The target is a bacterial type II toxin-antitoxin system mRNA interferase toxin of the RelE/StbE family.

Target sequence: MWSVDYSAEALRTLARMDRAVAKRLRGKILALARNPLVPNNNVKKLAGIEGYRLRVGDWRIIYTLRHEVLTVVVVRVGHRREIYQ

Starting nanobody sequence: QVQLVESGGGLVQAGGSLRLSCAASGFTSSIIFMAWFRRAPGKEREFVAAINAARGSTFYTDSVKGRFTISRDHAKNTVSLQMNSLRPEDTAVYYCAALGPYDDSDGDGLFQYWGQGTRVTVSA

All the structures and binding outcomes here are computed predictions, not measurements.

We begin with Phe33Tyr in the binder's CDR1, numbering each chain sequentially. Its predicted effect on binding, judged against the starting design, is neutral. Phenylalanine rests against the target's Tyr6, and tyrosine keeps that contact while adding hydrogen bonds to target Asp5 and the Tyr6 backbone. Binder Arg55, however, loses its packing against Asp5. The starting design remains the parent sequence, the best so far, on which the next swap is made.

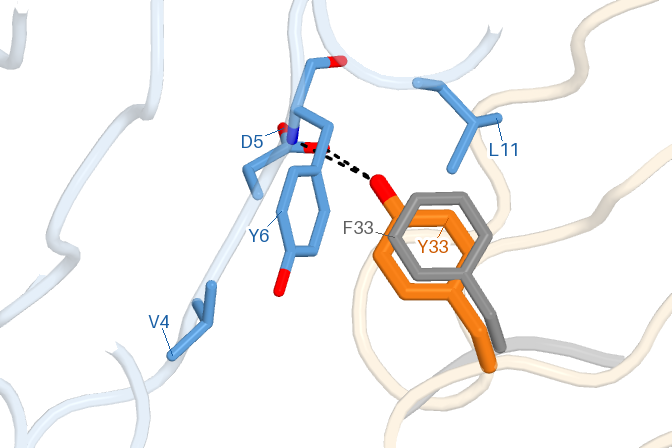
Phe33Tyr, with the old side chain in gray, the new one in orange, and target Val4, Asp5, Tyr6 and Leu11 in blue. Throughout, dashed lines are the polar contacts of just the one model drawn; the text goes by what most predictions agree on, which may be fewer bonds.

Next is Leu110Ile+Phe111Thr in CDR3, and predicted affinity worsens sharply. In the parent sequence, Leu110 lies against target Leu14 and Arg26 and hydrogen bonds to Arg26 through its backbone, while Phe111 only grazes target Leu11 and Arg26. The variant cannot be placed reliably, and we cannot divide the blame between the swaps.

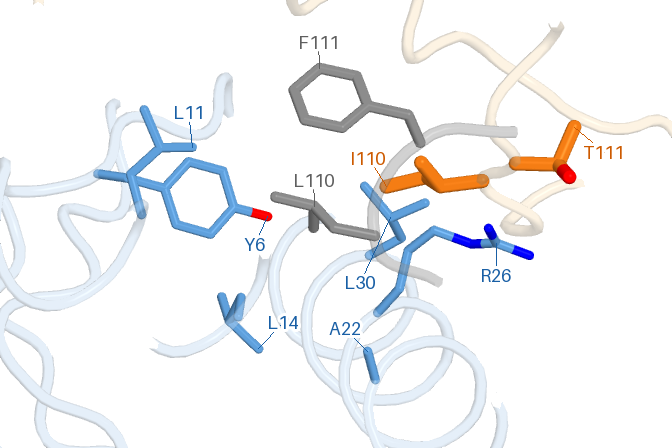
Leu110Ile+Phe111Thr laid onto the parent's pose, near target Leu11, Leu14 and Arg26.

Gly109Asp, also in CDR3, makes predicted binding much weaker. The glycine backbone hydrogen bonds to the target's Arg19 backbone and to its Arg26, whereas the aspartate variant has no dependable pose. An acid might look attractive among arginines, but this turn may need glycine's small size and flexibility more.

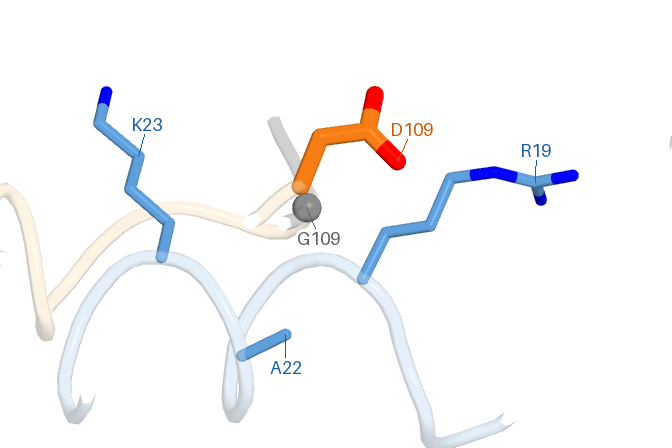
Gly109Asp laid onto the parent's pose, beside target Arg19, Ala22 and Lys23.

Swap in Gly107Gln+Phe111Glu and we get a far weaker predicted binder. In the parent's CDR3, the Gly107 backbone bonds to target Arg26, and Phe111 brushes target Leu11. No trustworthy complex emerges afterward. Putting a charge near that leucine could be costly, as could stiffening the loop.

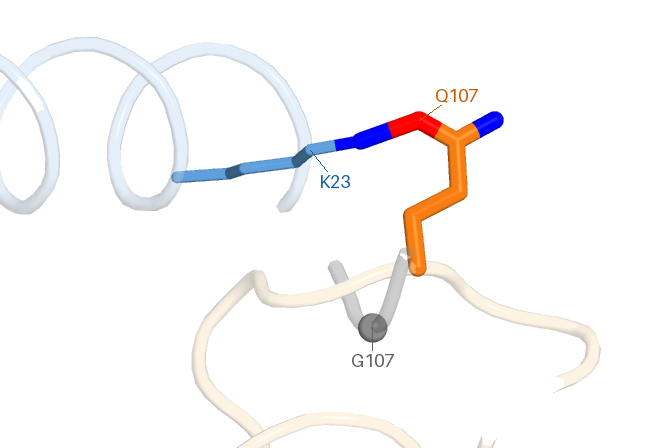
Gly107Gln beside target Lys23.

With Ser105Phe+Gly109Val, modelled target engagement is greatly reduced. Ser105 in CDR3 only skims target Lys23 and Arg26, while Gly109 supplies the backbone bonds we just met. The variant's placement is uncertain. Losing the glycine is a plausible cause, though the bulky phenylalanine may contribute.

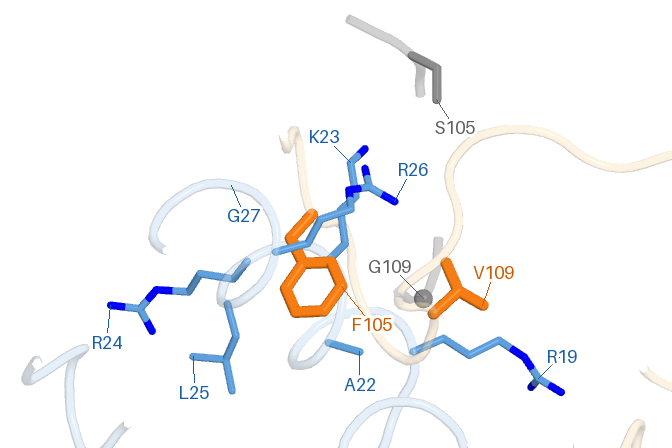
Ser105Phe+Gly109Val laid onto the parent's pose, near target Arg19, Lys23 and Arg26.

The predicted effect of Pro101Leu, in CDR3, is neutral. Proline hardly reaches target Met1 and Leu30, while leucine settles against Met1 and Ser3. Binder Phe33 also picks up target Leu11, and binder Asp103 picks up Leu30. The added contact brings no clear benefit, so the parent sequence stays.

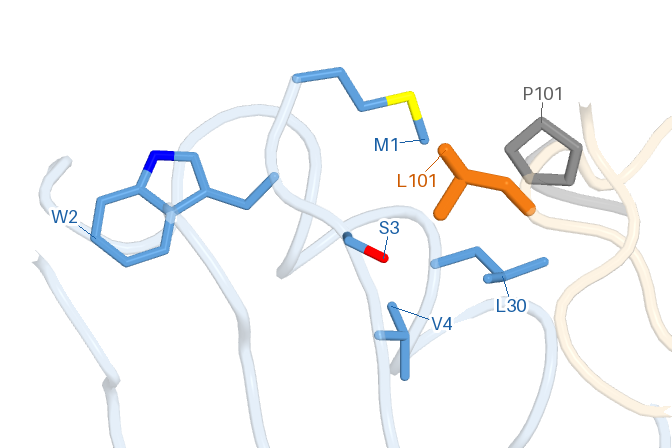
Pro101Leu with target Met1, Ser3 and Leu30.

Now comes Phe59Val+Pro101Arg, and predicted affinity improves. In CDR2, valine covers target Ala8 and Leu11 as phenylalanine did. Arg101 makes only glancing contact with the target's first three residues and Leu30. Elsewhere, binder Phe33 gains Leu11, while the binder loses the packing of Arg55 against target Asp5 and of Asp103 against target Gly27, along with Gly107's bond to target Arg26. These contacts do not clearly explain the gain, and neither swap can take sole credit. Both go forward in the new parent sequence.

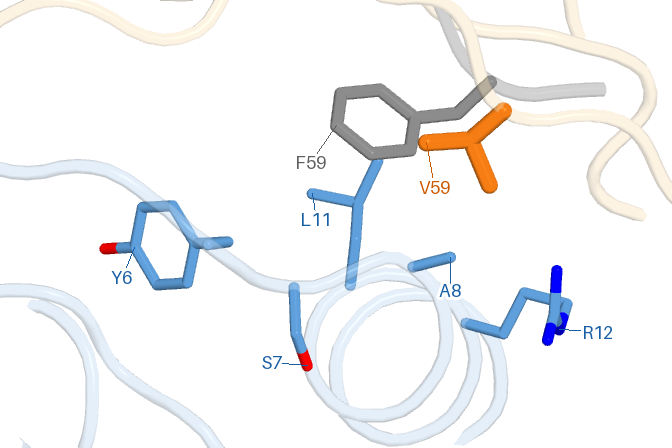
Phe59Val with target Ala8, Leu11 and Arg12.

Leu99Ser, in CDR3, makes computed binding weaker. Leucine sits against target Tyr6 and Arg26, while serine scarcely reaches Arg26. The binder's Asn52 and Ser57 gain hydrogen bonds to the target strand, but its Phe33 loses target Leu11 and its Phe47 loses target Ala15. The polar gains apparently cannot replace the nonpolar packing.

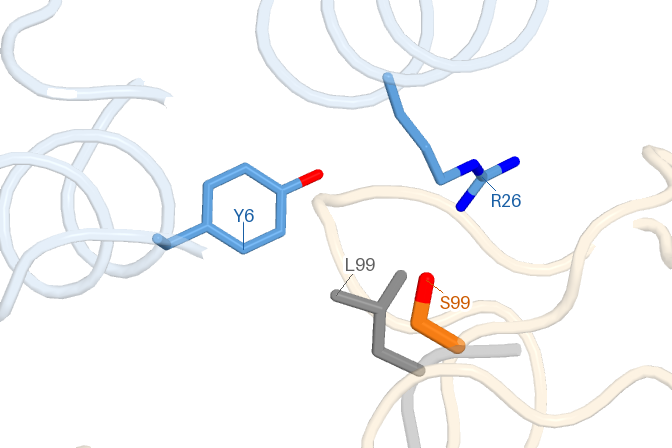
Leu99Ser with target Tyr6 and Arg26.

Swap in Arg101Asn and the nanobody is expected to bind much like the parent sequence. Arginine's light contacts give way to a hydrogen bond with the backbone of target Val4, and binder Ile32 gains target Tyr6. Position 101 seems tolerant of quite different side chains, and arginine stays.

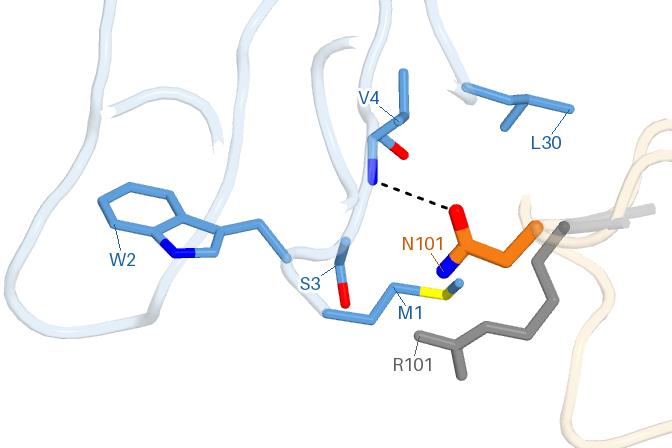
Arg101Asn with target Met1, Trp2, Ser3, Val4 and Leu30.

With Gly109Leu, predicted engagement is reduced relative to the parent sequence. Leucine leans on target Arg19, but glycine's backbone bonds to Arg19 and Arg26 disappear. Binder Asp108 and Gln112 also lose their packing against those arginines. Despite some new contacts outside CDR3, a side chain here seems to unseat the loop.

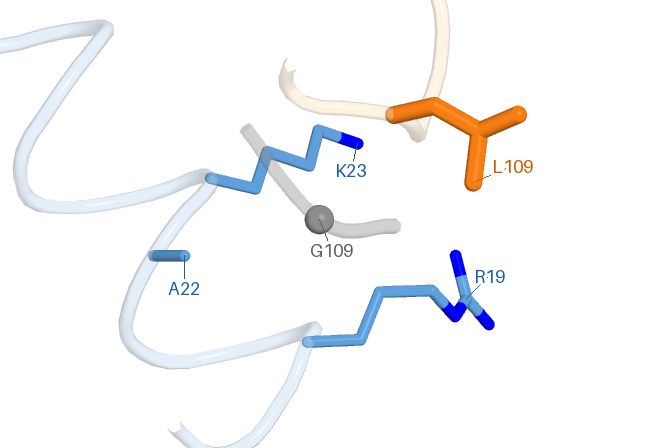
Gly109Leu with target Arg19, Ala22 and Lys23.

The effect of Leu99Val on predicted binding is a reduction. Where leucine spans target Tyr6 and Arg26, valine holds no lasting contact, although binder Leu110 now meets Tyr6. Taken with the serine trial, this suggests that being hydrophobic is not enough and that position 99 needs leucine's reach.

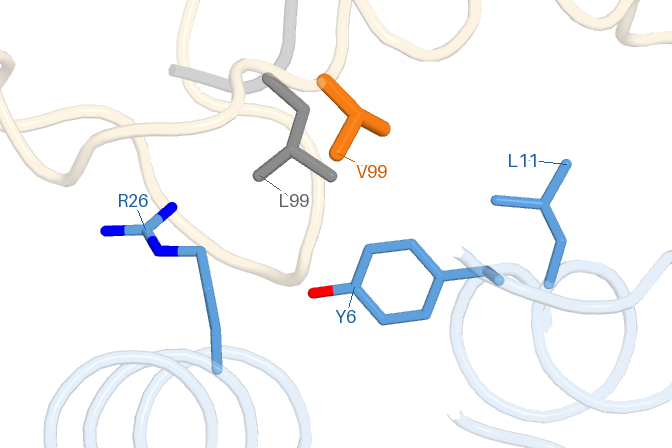
Leu99Val with target Tyr6, Leu11 and Arg26.

We move to Gly107Gln+Gly109Thr, and predicted affinity worsens. Position 107 goes from faint contact to a backbone bond with target Lys23, but Thr109 only grazes target Arg19, without glycine's backbone bonds. Binder Asp108 and Gln112 lose their packing, just as with Gly109Leu. That resemblance points toward position 109, though this pair does not isolate it.

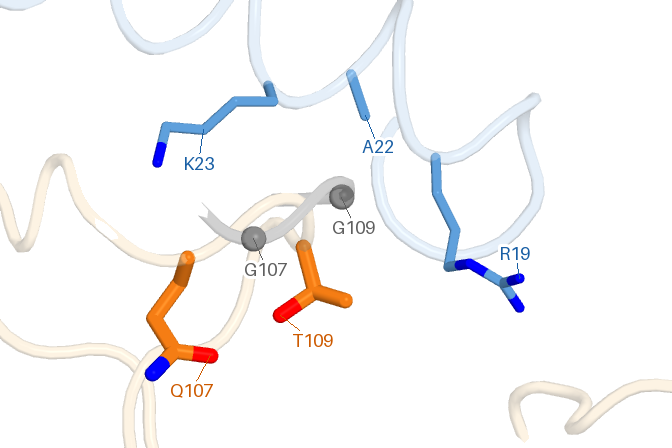
Gly107Gln+Gly109Thr with target Arg19, Ala22 and Lys23.

Phe33His makes modelled binding weaker. In this parent, phenylalanine touches both Tyr6 and Leu11 of the target. Histidine keeps only Tyr6, and binder Val59 loses Leu11 as well. A smaller, more polar ring probably covers this hydrophobic patch less well.

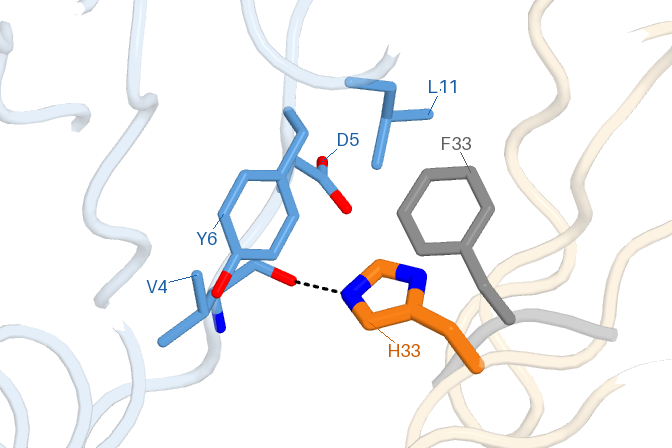
Phe33His with target Val4, Asp5, Tyr6 and Leu11.

Swap in Phe33Tyr on the current parent and we get a stronger predicted binder. Tyrosine keeps target Tyr6 and Leu11 and adds a hydrogen bond to the Tyr6 backbone. Binder Arg55 bonds to that backbone too, framework Phe47 reaches target Arg16, and framework Asp62 forms a salt bridge with target Arg12. Binder Arg45 and Arg55 no longer sit close to the like charges of target Arg19 and Arg66, although binder Val59 loses Leu11.

This same swap is neutral in the starting design, so its value appears to depend on the changes at binder positions 59, 101 or both. Tyr33 joins the parent sequence.

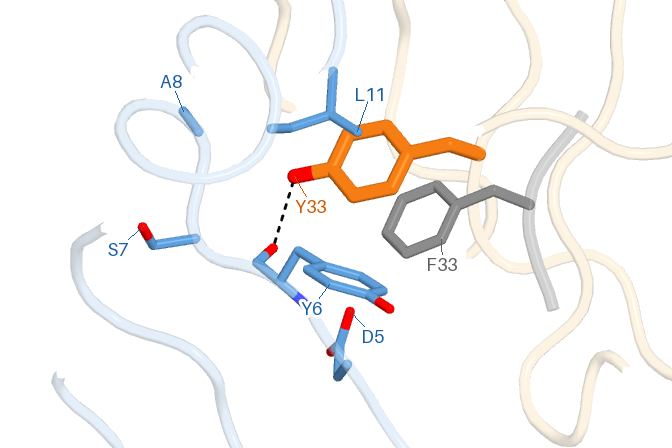
Phe33Tyr with target Asp5, Tyr6, Ala8 and Leu11.

With Tyr33Leu+Phe111His, computed engagement falls steeply. Both original rings lie against target Leu11, and Tyr33 also holds target Tyr6. The variant has no reliable pose to inspect, but it removes a hydrogen bonding ring and makes another contact more polar, and either could matter.

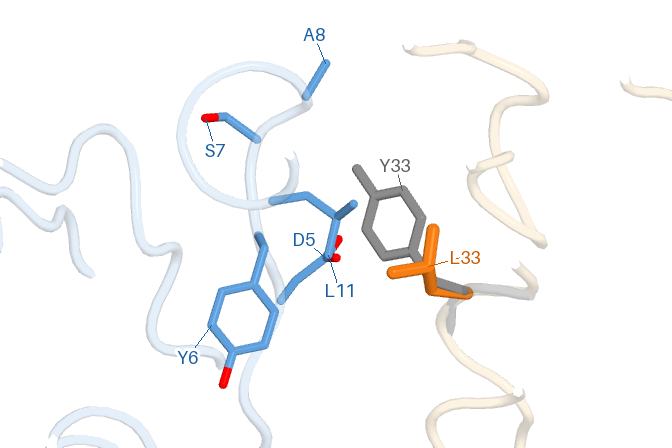
Tyr33Leu laid onto the parent's pose, near target Tyr6 and Leu11.

The predicted effect of Leu110Asp is a large reduction in binding. Leucine nestles against target Leu14 and Arg26, with its backbone bonded to Arg26, while aspartate yields no convincing complex. Even beside an arginine, this site probably needs a well fitted nonpolar group, and burying a charge is generally expensive.

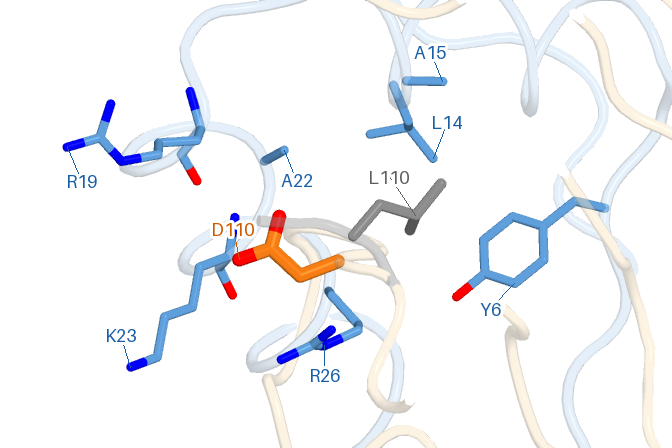
Leu110Asp laid onto the parent's pose, near target Tyr6, Leu14 and Arg26.

Then we have Gln112Trp in CDR3, and predicted affinity worsens greatly. Glutamine makes only light contact with target Arg26 in this parent, yet the tryptophan variant cannot be positioned with confidence. So slight a contact does not explain the loss, though the large ring might crowd the loop.

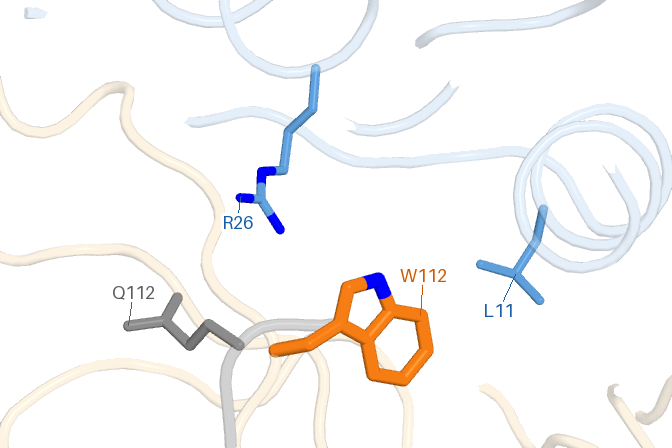
Gln112Trp laid onto the parent's pose, near target Leu11 and Arg26.

Tyr33Ile makes predicted binding far weaker. Isoleucine still touches target Tyr6 but gives up both the hydrogen bond to its backbone and the contact with target Leu11. New contacts from binder Ile32 to target Val4 and from binder Ser105 to target Arg26 do not compensate. A short, branched side chain seems unable to span what the ring does.

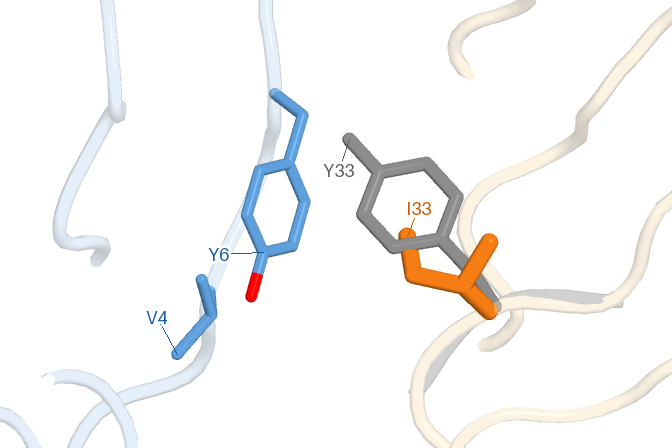
Tyr33Ile with the parent binder laid onto the new pose, near target Val4 and Tyr6.

The best design overall carries Phe33Tyr+Phe59Val+Pro101Arg. It is predicted to bind far better than the starting design, and its interface is modelled with confidence.

Final sequence: QVQLVESGGGLVQAGGSLRLSCAASGFTSSIIYMAWFRRAPGKEREFVAAINAARGSTVYTDSVKGRFTISRDHAKNTVSLQMNSLRPEDTAVYYCAALGRYDDSDGDGLFQYWGQGTRVTVSA

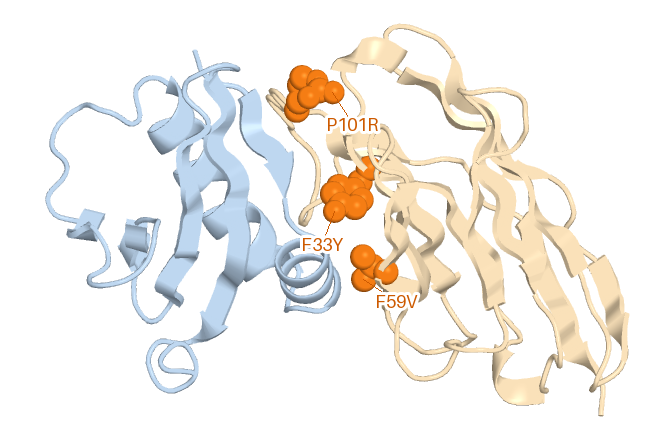
The whole final complex, with the target in pale blue, the binder in pale orange, and the side chains changed by Phe33Tyr+Phe59Val+Pro101Arg as orange spheres.

So what does this target want? The predictions favor nonpolar cover over its Tyr6, Leu11 and Leu14. On the binder, that means an aromatic ring at 33, ideally tyrosine alongside Val59 and Arg101, so that it packs and also bonds to the target backbone. It also means leucines at 99 and 110, with Phe47 and Phe111 against target Leu11. Around that patch, the final model pairs binder Glu44 and Asp108 with target Arg19, binder Asp62 with target Arg12, binder Asp103 with target Arg26, and binder Arg55 with target Asp5, although no trial tests those pairs directly.

In CDR3, the predictions favor keeping glycine at 109, where every variant tried fares worse, and they leave room for variety at 101. They argue against histidine or isoleucine at 33, shorter side chains at 99, an acid at 110 and tryptophan at 112. Replacing Phe111 also looks risky, though that evidence comes only from paired swaps.